Student: How does a small protein grip a surface where greasy side chains sit among charges and exposed loop backbone? That is the problem posed by this site on a bacterial DUF1499 domain-containing protein.

The target sequence is: MIFAGKRPNSLGVRDGKLASCPKSPNCVSSQSTDAVHKITPLTYTSTPEQALADIKSVIQSLPRTKIITESNDYLYAEFKSALMGFVDDVEFYVDRNANVIHVRSASRLGQSDLGVNRQRVETIRTKLNEIQQNRR

The starting minibinder is: GLTKKQKIVIAFKIALKVYFPAKTAKKLKKQFDKVFIEDDPDDNLDDDQIRKKLEKLYKKAKKILPKDAATDLIRLLKWAASQ

A model of the two together, with the target as the first chain:
């Protein structure tokens, strides 16, 4: 039985937006407005380029991660679960107009993720803030 | 076909064989049986009953497994129930 699922074709940025979340609750997005899926975008005190590099470093410090796509304003990583190999896709997009980094974290399979996608983003936010605070 | 509980039982038995050493599997089986078999022998549980039992199992599994492994086990059982 395969739990990795298929890498979705919807990944990436289109017209300044990451993909919307599906109806299932195993997705969070900073560009969603509803209570189930919404999450605060990431903020930073550095340049946005440095913030994205710091996010990459945080991801690489976490278990079972793989950086898939990396550019000046976009970062995409896969996270694999501890035992069953469920894959969550995590994307970051720099919004220079709003001076935030938008984030989407979504599971490929299932309905419930026991809050894993939300907790992941909050872990990354905390570690990013620590890095940026230490530079000040 | 199979009830949601029956699908959970099957997925759990497979997970015990595949992912856990015998000592850990024995501990997990004891807790699973308490929650899903001994406390409620009925096979036709509704979604709310299943949710409550999986929450109870999650609390017990965290005492045996690291949190991320316990979470992953429960994600599997929730997936199985939806098949």
């Amino acid at each position: 039985m395969i739990f990795a699922g298929k890498r979705p074709n919807s990944l990436g940025v289109r017209d300044g937006k990451l993909a919307s979340c599906p109806k299932s609750p195993n997705c969070v997005s900073s560009q969603s407005t509803d209570a189930v899926h919404k999450i605060t975008p990431l903020t930073y005190t550095s340049t946005p380029e440095q913030a994205l590099a710091d996010i990459k470093s945080v991801i690489q410090s976490l278990p079972r991660t793989k950086i898939i796509t990396e550019s000046n304003d976009y970062l995409y990583a896969e996270f694999k679960s501890a035992l069953m190999g469920f894959v969550d896709d995590v994307e970051f997009y720099v919004d220079r107009n709003a001076n935030v980094i938008h984030v989407r974290s979504a599971s490929r399979l299932g309905q419930s993720d026991l809050g894993v996608n939300r907790q992941r983003v909050e872990t990354i936010r905390t570690k990013l803030n620590e890095i940026q605070q230490n530079r000040r | 076909g199979l009830t949601k509980k029956q699908k959970i039982v099957i997925a759990f038995k497979i997970a015990l064989k595949v992912y856990f050493p015998a000592k850990t599997a024995k501990k997990l089986k004891k807790q699973f049986d308490k929650v899903f078999i001994e406390d409620d022998p009925d096979d036709n549980l509704d979604d709310d009953q299943i949710r409550k039992k999986l929450e109870k199992l999650y609390k017990k599994a965290k005492k045996i497994l690291p949190k991320d492994a316990a979470t992953d086990l429960i994600r599997l059982l929730k997936w199985a129930a939806s098949q």

Tutor: It has to cover the nonpolar groups while finding partners for the polar ones it buries. Every structure and binding outcome here is a prediction from a modeled interface, not a measurement.

At the start, the binder's fourth helix makes most of the contacts. Its Ala69, Leu76 and Trp79 lie along the target's Leu83, Met84 and Phe3, while its Thr71 and Ile74 meet target Leu114. The binder's Asp68, Asp72, Arg75 and Lys78 supply the polar links.

Student: For the first trial, suppose I claim that the R75S variant and the starting design bind about equally. True or false?

Tutor: False; the variant is predicted to bind far worse. Binder Arg75 forms a salt bridge with target Asp88, hydrogen-bonds to Ser107 and rests against Phe86 and Asp113. With serine, no reliable binding arrangement emerges, probably because it lacks both the reach and the charge. The starting design remains the current lead.

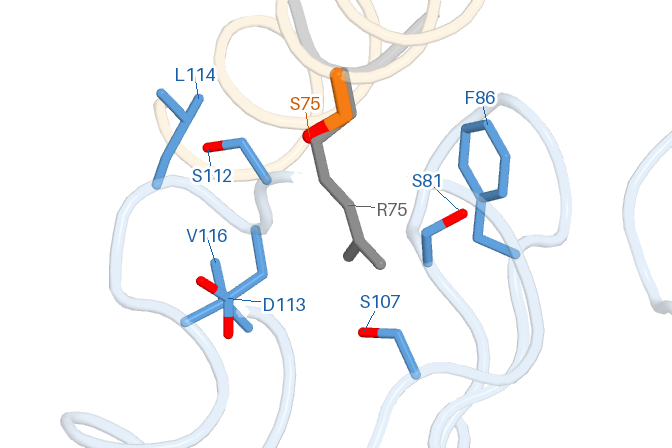
The R75S swap, with the old side chain gray, the new one orange and target residues, including Phe86, Ser107 and Asp113, blue. The close-ups each come from a single predicted structure, whose polar contacts are dashed; the text follows the consensus of the predictions, so the two can differ.

Student: Is this binder improved by E38D+L76F?

Tutor: It appears not; predicted binding hardly changes. Position 38, on the binder's second helix, has no lasting target contact with either acid. Phe76 keeps leucine's contacts with target Phe3 and Met84 and adds Phe86, but the pair brings no net benefit and is dropped.

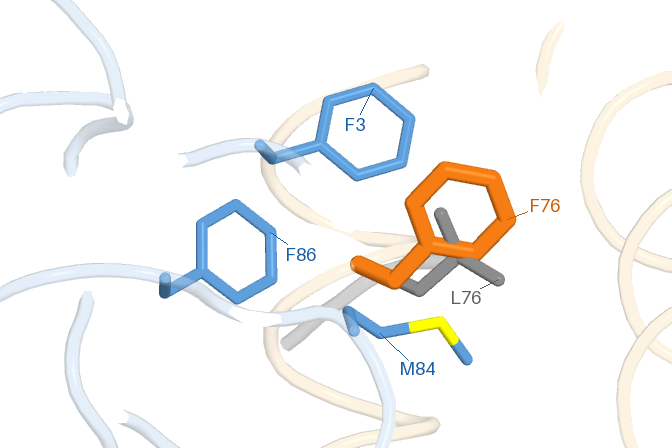
The L76F swap beside target Phe3, Met84 and Phe86.

Student: Does A69L+W79S cost us anything in binding?

Tutor: Yes, much of the predicted binding is lost, and the variant cannot be placed with confidence. Binder Ala69 normally touches target Leu83, and Trp79 lies against target Phe3. Leucine may crowd the first spot, or serine may leave the second uncovered; this trial cannot separate the two.

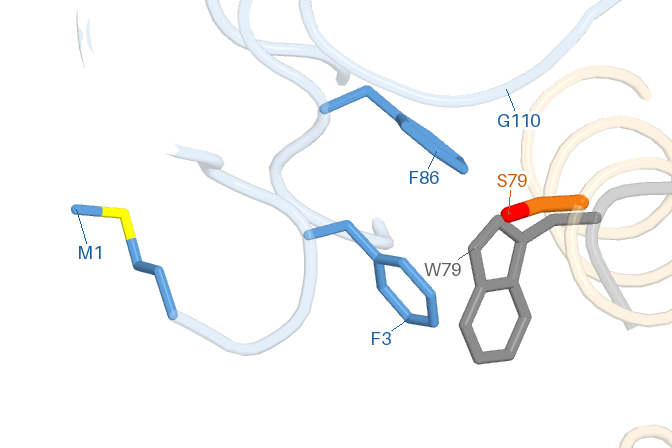
The W79S swap near target Met1, Phe3, Phe86 and Gly110.

Student: What happens to binding if we go with P21G?

Tutor: It improves in the prediction, and this becomes the current lead. Neither residue at this binder loop position touches the target steadily, so contacts don't explain the gain. Glycine's flexibility might help the neighboring Tyr19 and Phe20 settle against the target, but that is conjecture.

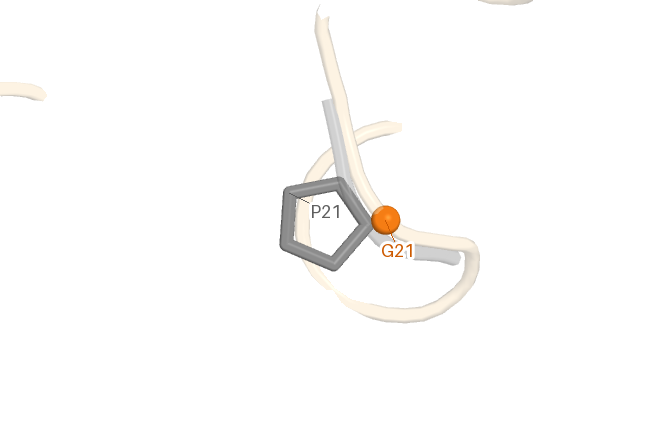
The P21G swap, with no target residue close enough to be drawn.

Student: The D68F+D72Y variant and the current lead bind about equally: true or false?

Tutor: False; modeled binding is far worse. Binder Asp68 pairs with target Arg64, while Asp72 hydrogen-bonds to target Ser81 and the backbone of Leu83 and Met84. With both acids replaced, no convincing complex forms. Bulky rings seem poor substitutes for compact carboxylates here, though either swap could be responsible.

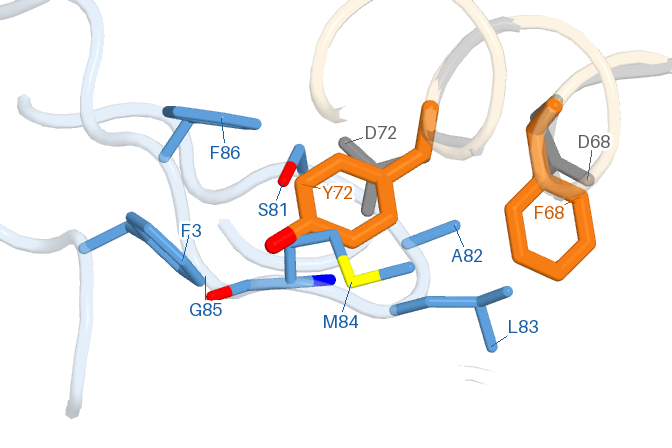
The D68F+D72Y variant laid onto the earlier design's pose, near target Ser81, Ala82, Leu83 and Met84.

Student: Is the binder improved by A69I+R75K?

Tutor: It appears not; predicted binding worsens. Binder Ile69 reaches target Ala82 as well as Leu83. Lys75 still meets target Phe86 but loses Asp88, Ser107 and Asp113. Lysine keeps the charge without arginine's broad, flat hydrogen-bonding group, a plausible cause, although Ile69 may contribute.

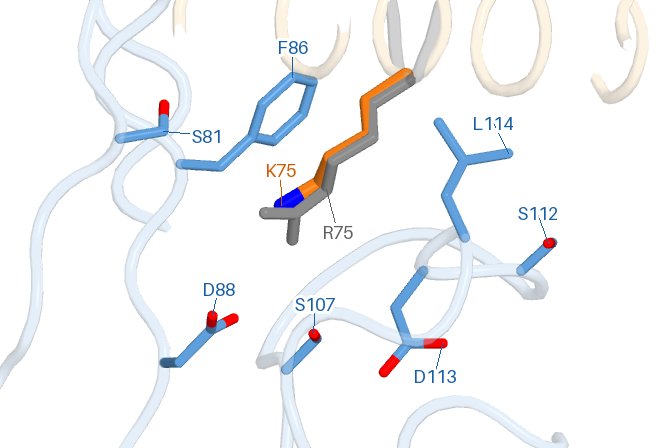
The R75K swap among target residues including Phe86, Asp88, Ser107 and Asp113.

Student: Does D68E+W79Y cost us anything?

Tutor: No, it gains predicted binding, and both swaps join Gly21 in the current lead. Binder Glu68 keeps the salt bridge to target Arg64 but loses touch with Ala82. Tyr79 retains target Phe3 and also reaches Leu109 and Gly110. The slimmer ring may fit that corner better, though this trial alone cannot assign the credit.

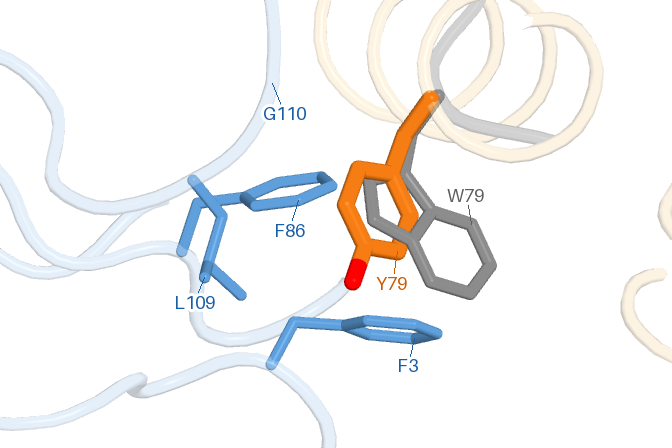
The W79Y swap with target Phe3, Phe86, Leu109 and Gly110.

Student: What happens if we go with K78D?

Tutor: Computed binding improves, so Asp78 is carried forward. Binder Lys78 hydrogen-bonds to target Ser112 and leans on Leu114. Aspartate instead nestles against target Gln111 and Ser112 and hydrogen-bonds to their backbone. A short carboxylate is well suited to accepting bonds from a loop's amide groups, which probably explains the gain. Binder Glu68 also picks up contact with target Ala82.

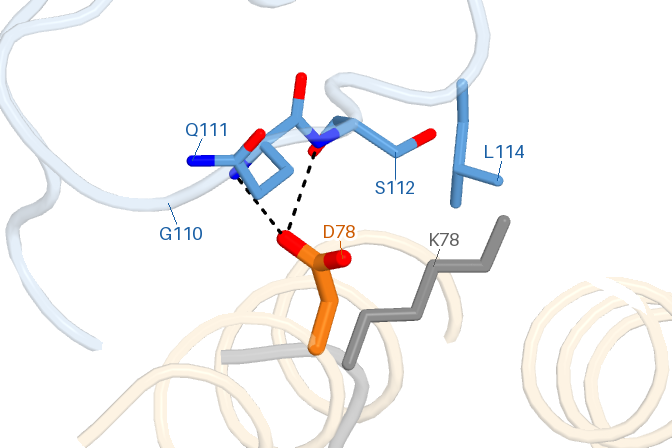
The K78D swap beside target Gly110, Gln111, Ser112 and Leu114.

Student: True or false: the D72I variant binds about as well as the current lead?

Tutor: False; it is predicted to bind worse. Isoleucine's side chain cannot make the hydrogen bonds that binder Asp72 forms with target Ser81 and the Leu83 and Met84 backbone. The binder adopts a different pose, with Ile72 against target Ser112. Despite its greasy side chains, the Leu83 loop seems to need a polar partner here.

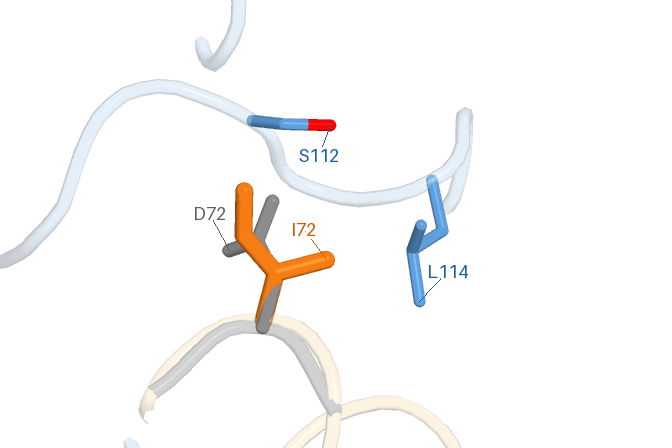
The D72I swap near target Ser112 and Leu114, with the old binder laid onto the new pose.

Student: Is the binder improved by T71V?

Tutor: It appears not; modeled binding stays level, and the current lead keeps Thr71. Valine has nearly the same shape, with a methyl replacing the hydroxyl, and both residues touch target Leu114. That suggests the hydroxyl adds little.

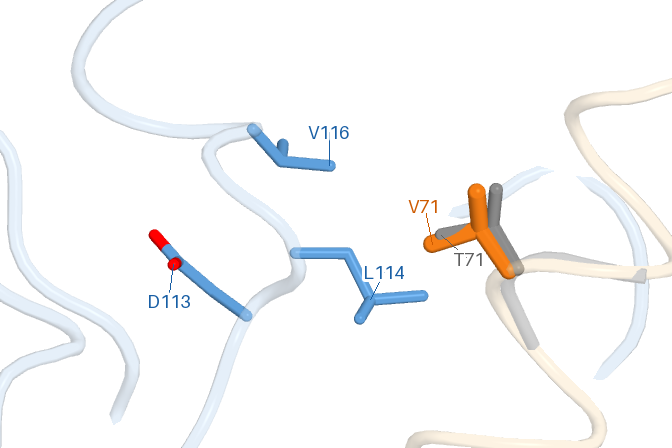
The T71V swap with target Asp113, Leu114 and Val116.

Student: Does E68Q cost us any binding?

Tutor: No cost; binding holds in the prediction. Binder Gln68 stays against target Ala82 but, being neutral, gives up the salt bridge to Arg64. That bridge apparently contributes little, perhaps because water competes for both charges. With nothing gained, Glu68 stays.

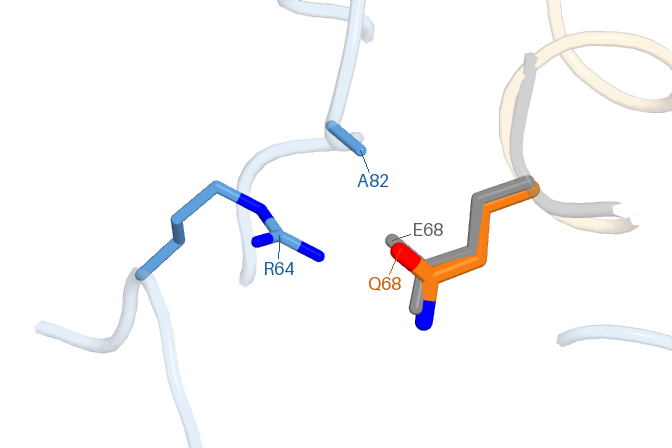
The E68Q swap beside target Arg64 and Ala82.

Student: What happens to binding with D78N?

Tutor: It is predicted to weaken. Binder Asn78 only grazes target Ser112, and the backbone hydrogen bonds to Gln111 and Ser112 disappear. Asparagine is about aspartate's size, but it is neutral and replaces an accepting oxygen with a donor group, so the loop seems to favor the carboxylate itself.

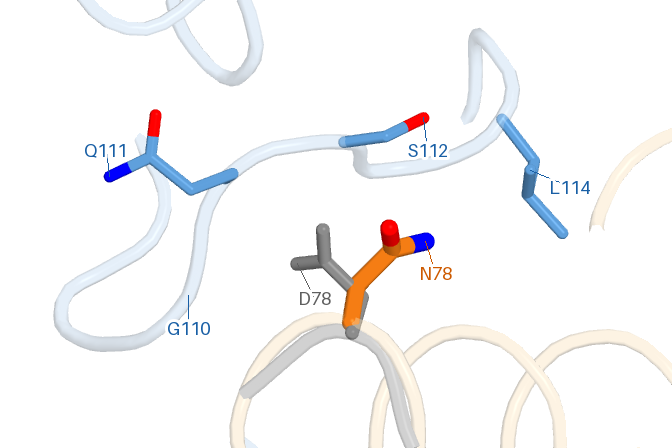
The D78N swap near target Gly110, Gln111, Ser112 and Leu114.

Student: Suppose I claim that the D78L variant and the current lead bind about equally.

Tutor: That is false; the variant's computed binding is worse. Binder Leu78 contacts target Ser112 and Leu114, and binder Tyr79 gains target Phe86, but the backbone hydrogen bonds from position 78 are gone. The added nonpolar contact apparently does not repay that loss, so Asp78 stays.

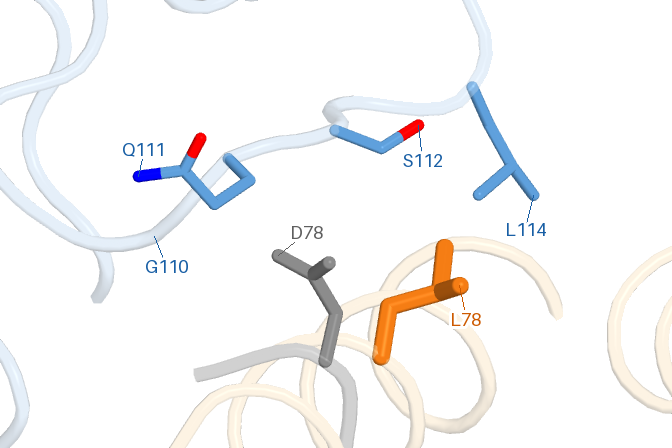
The D78L swap with target Gly110, Gln111, Ser112 and Leu114.

Student: Is the binder improved by L73M?

Tutor: It appears not; the prediction is about the same. Binder Leu73 rests against target Met84, whereas the more flexible methionine only brushes it. Loosening this contact has little effect, which suggests it is peripheral. Leucine is kept.

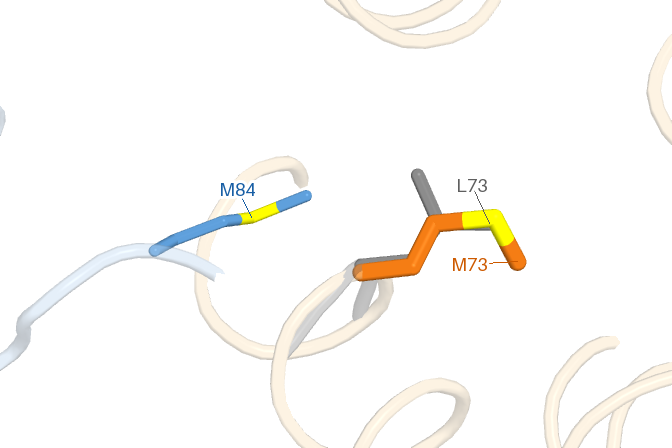
The L73M swap beside target Met84.

Student: Does T71S+R75K cost us anything?

Tutor: Yes, predicted binding drops, and the pose shifts. Binder Ser71 leaves target Leu114 and only skims Phe3 and Phe86. Lys75 again keeps target Phe86 while losing Asp88, Ser107 and Asp113. Both lysine variants share those losses and fare worse, which points toward arginine's importance, although R75K is never tried alone.

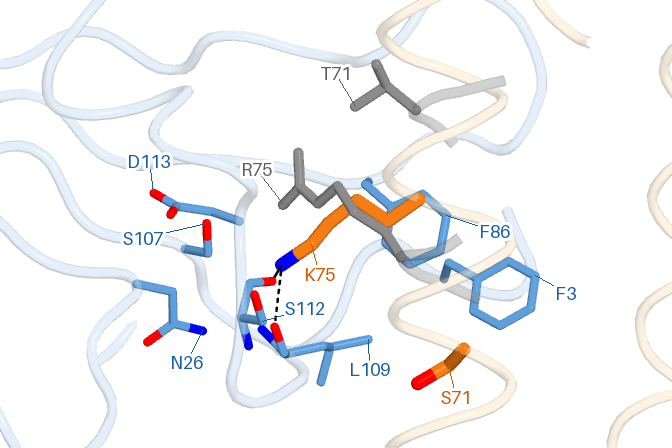
The T71S+R75K swaps among target residues including Phe3, Phe86, Ser107 and Asp113.

Student: What happens if we go with E68D?

Tutor: Nothing really; modeled binding is roughly unchanged, and Glu68 stays. The shorter Asp68 makes only faint contact with target Arg64 and Ala82, again suggesting a dispensable salt bridge. Since this undoes half of D68E+W79Y without penalty, Tyr79 probably accounts for that earlier gain.

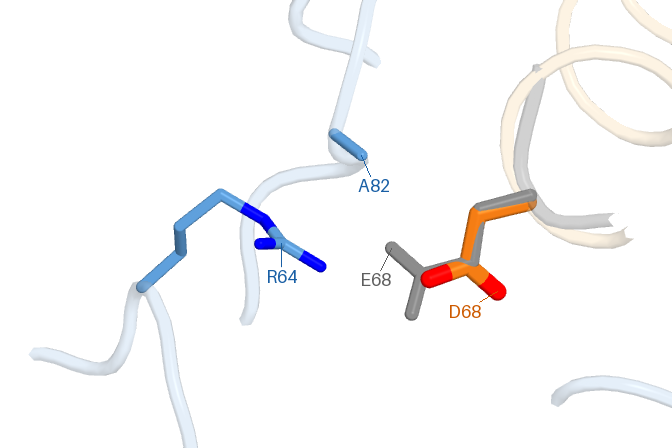
The E68D swap near target Arg64 and Ala82.

Student: Which design comes out best overall?

Tutor: The one carrying P21G+D68E+K78D+W79Y. It is predicted to bind far better than the start, and its interface is modeled with confidence.

Its sequence is: GLTKKQKIVIAFKIALKVYFGAKTAKKLKKQFDKVFIEDDPDDNLDDDQIRKKLEKLYKKAKKILPKEAATDLIRLLDYAASQ

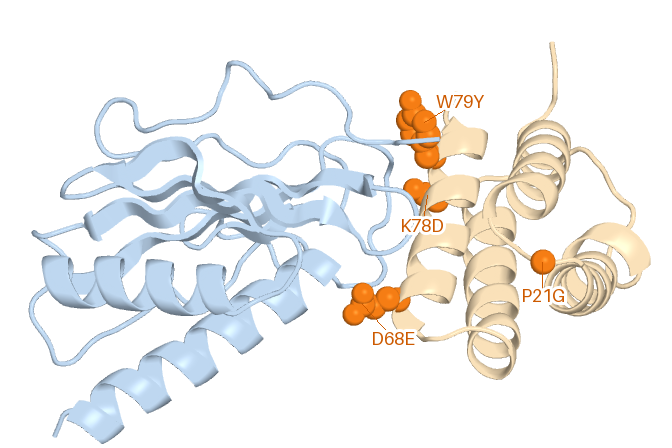
The whole final complex, with the target pale blue, the binder pale orange and the side chains that differ from the start as orange spheres.

Student: So what does this target want from a binder?

Tutor: The predictions favor a helix with closely matched polar groups set among nonpolar contacts. They favor arginine at binder position 75, reaching past target Phe86 to Asp88 and Ser107. They also favor aspartates that bond to loop backbone: binder Asp72 at target Leu83 and Met84, and binder Asp78 at target Gln111 and Ser112.

Around these, an aromatic residue at binder position 79, apparently best as tyrosine, covers target Phe3 and Leu109, and leucine or phenylalanine at 76 meets target Phe3, Met84 and Phe86. Binder Tyr19 and Phe20 lie against target Leu83, and binder Tyr58 and Ile74 against target Leu114, though no swap tests them. Glycine is favored over proline at binder position 21 for reasons the contacts don't reveal, while 68, 71 and 73 tolerate the conservative single swaps tried.

The predictions argue against shortening Arg75, probably even to lysine, against putting a bulky or greasy residue at 72, and against neutralizing Asp78. A loop that looks hydrophobic from its side chains may be best held by its backbone.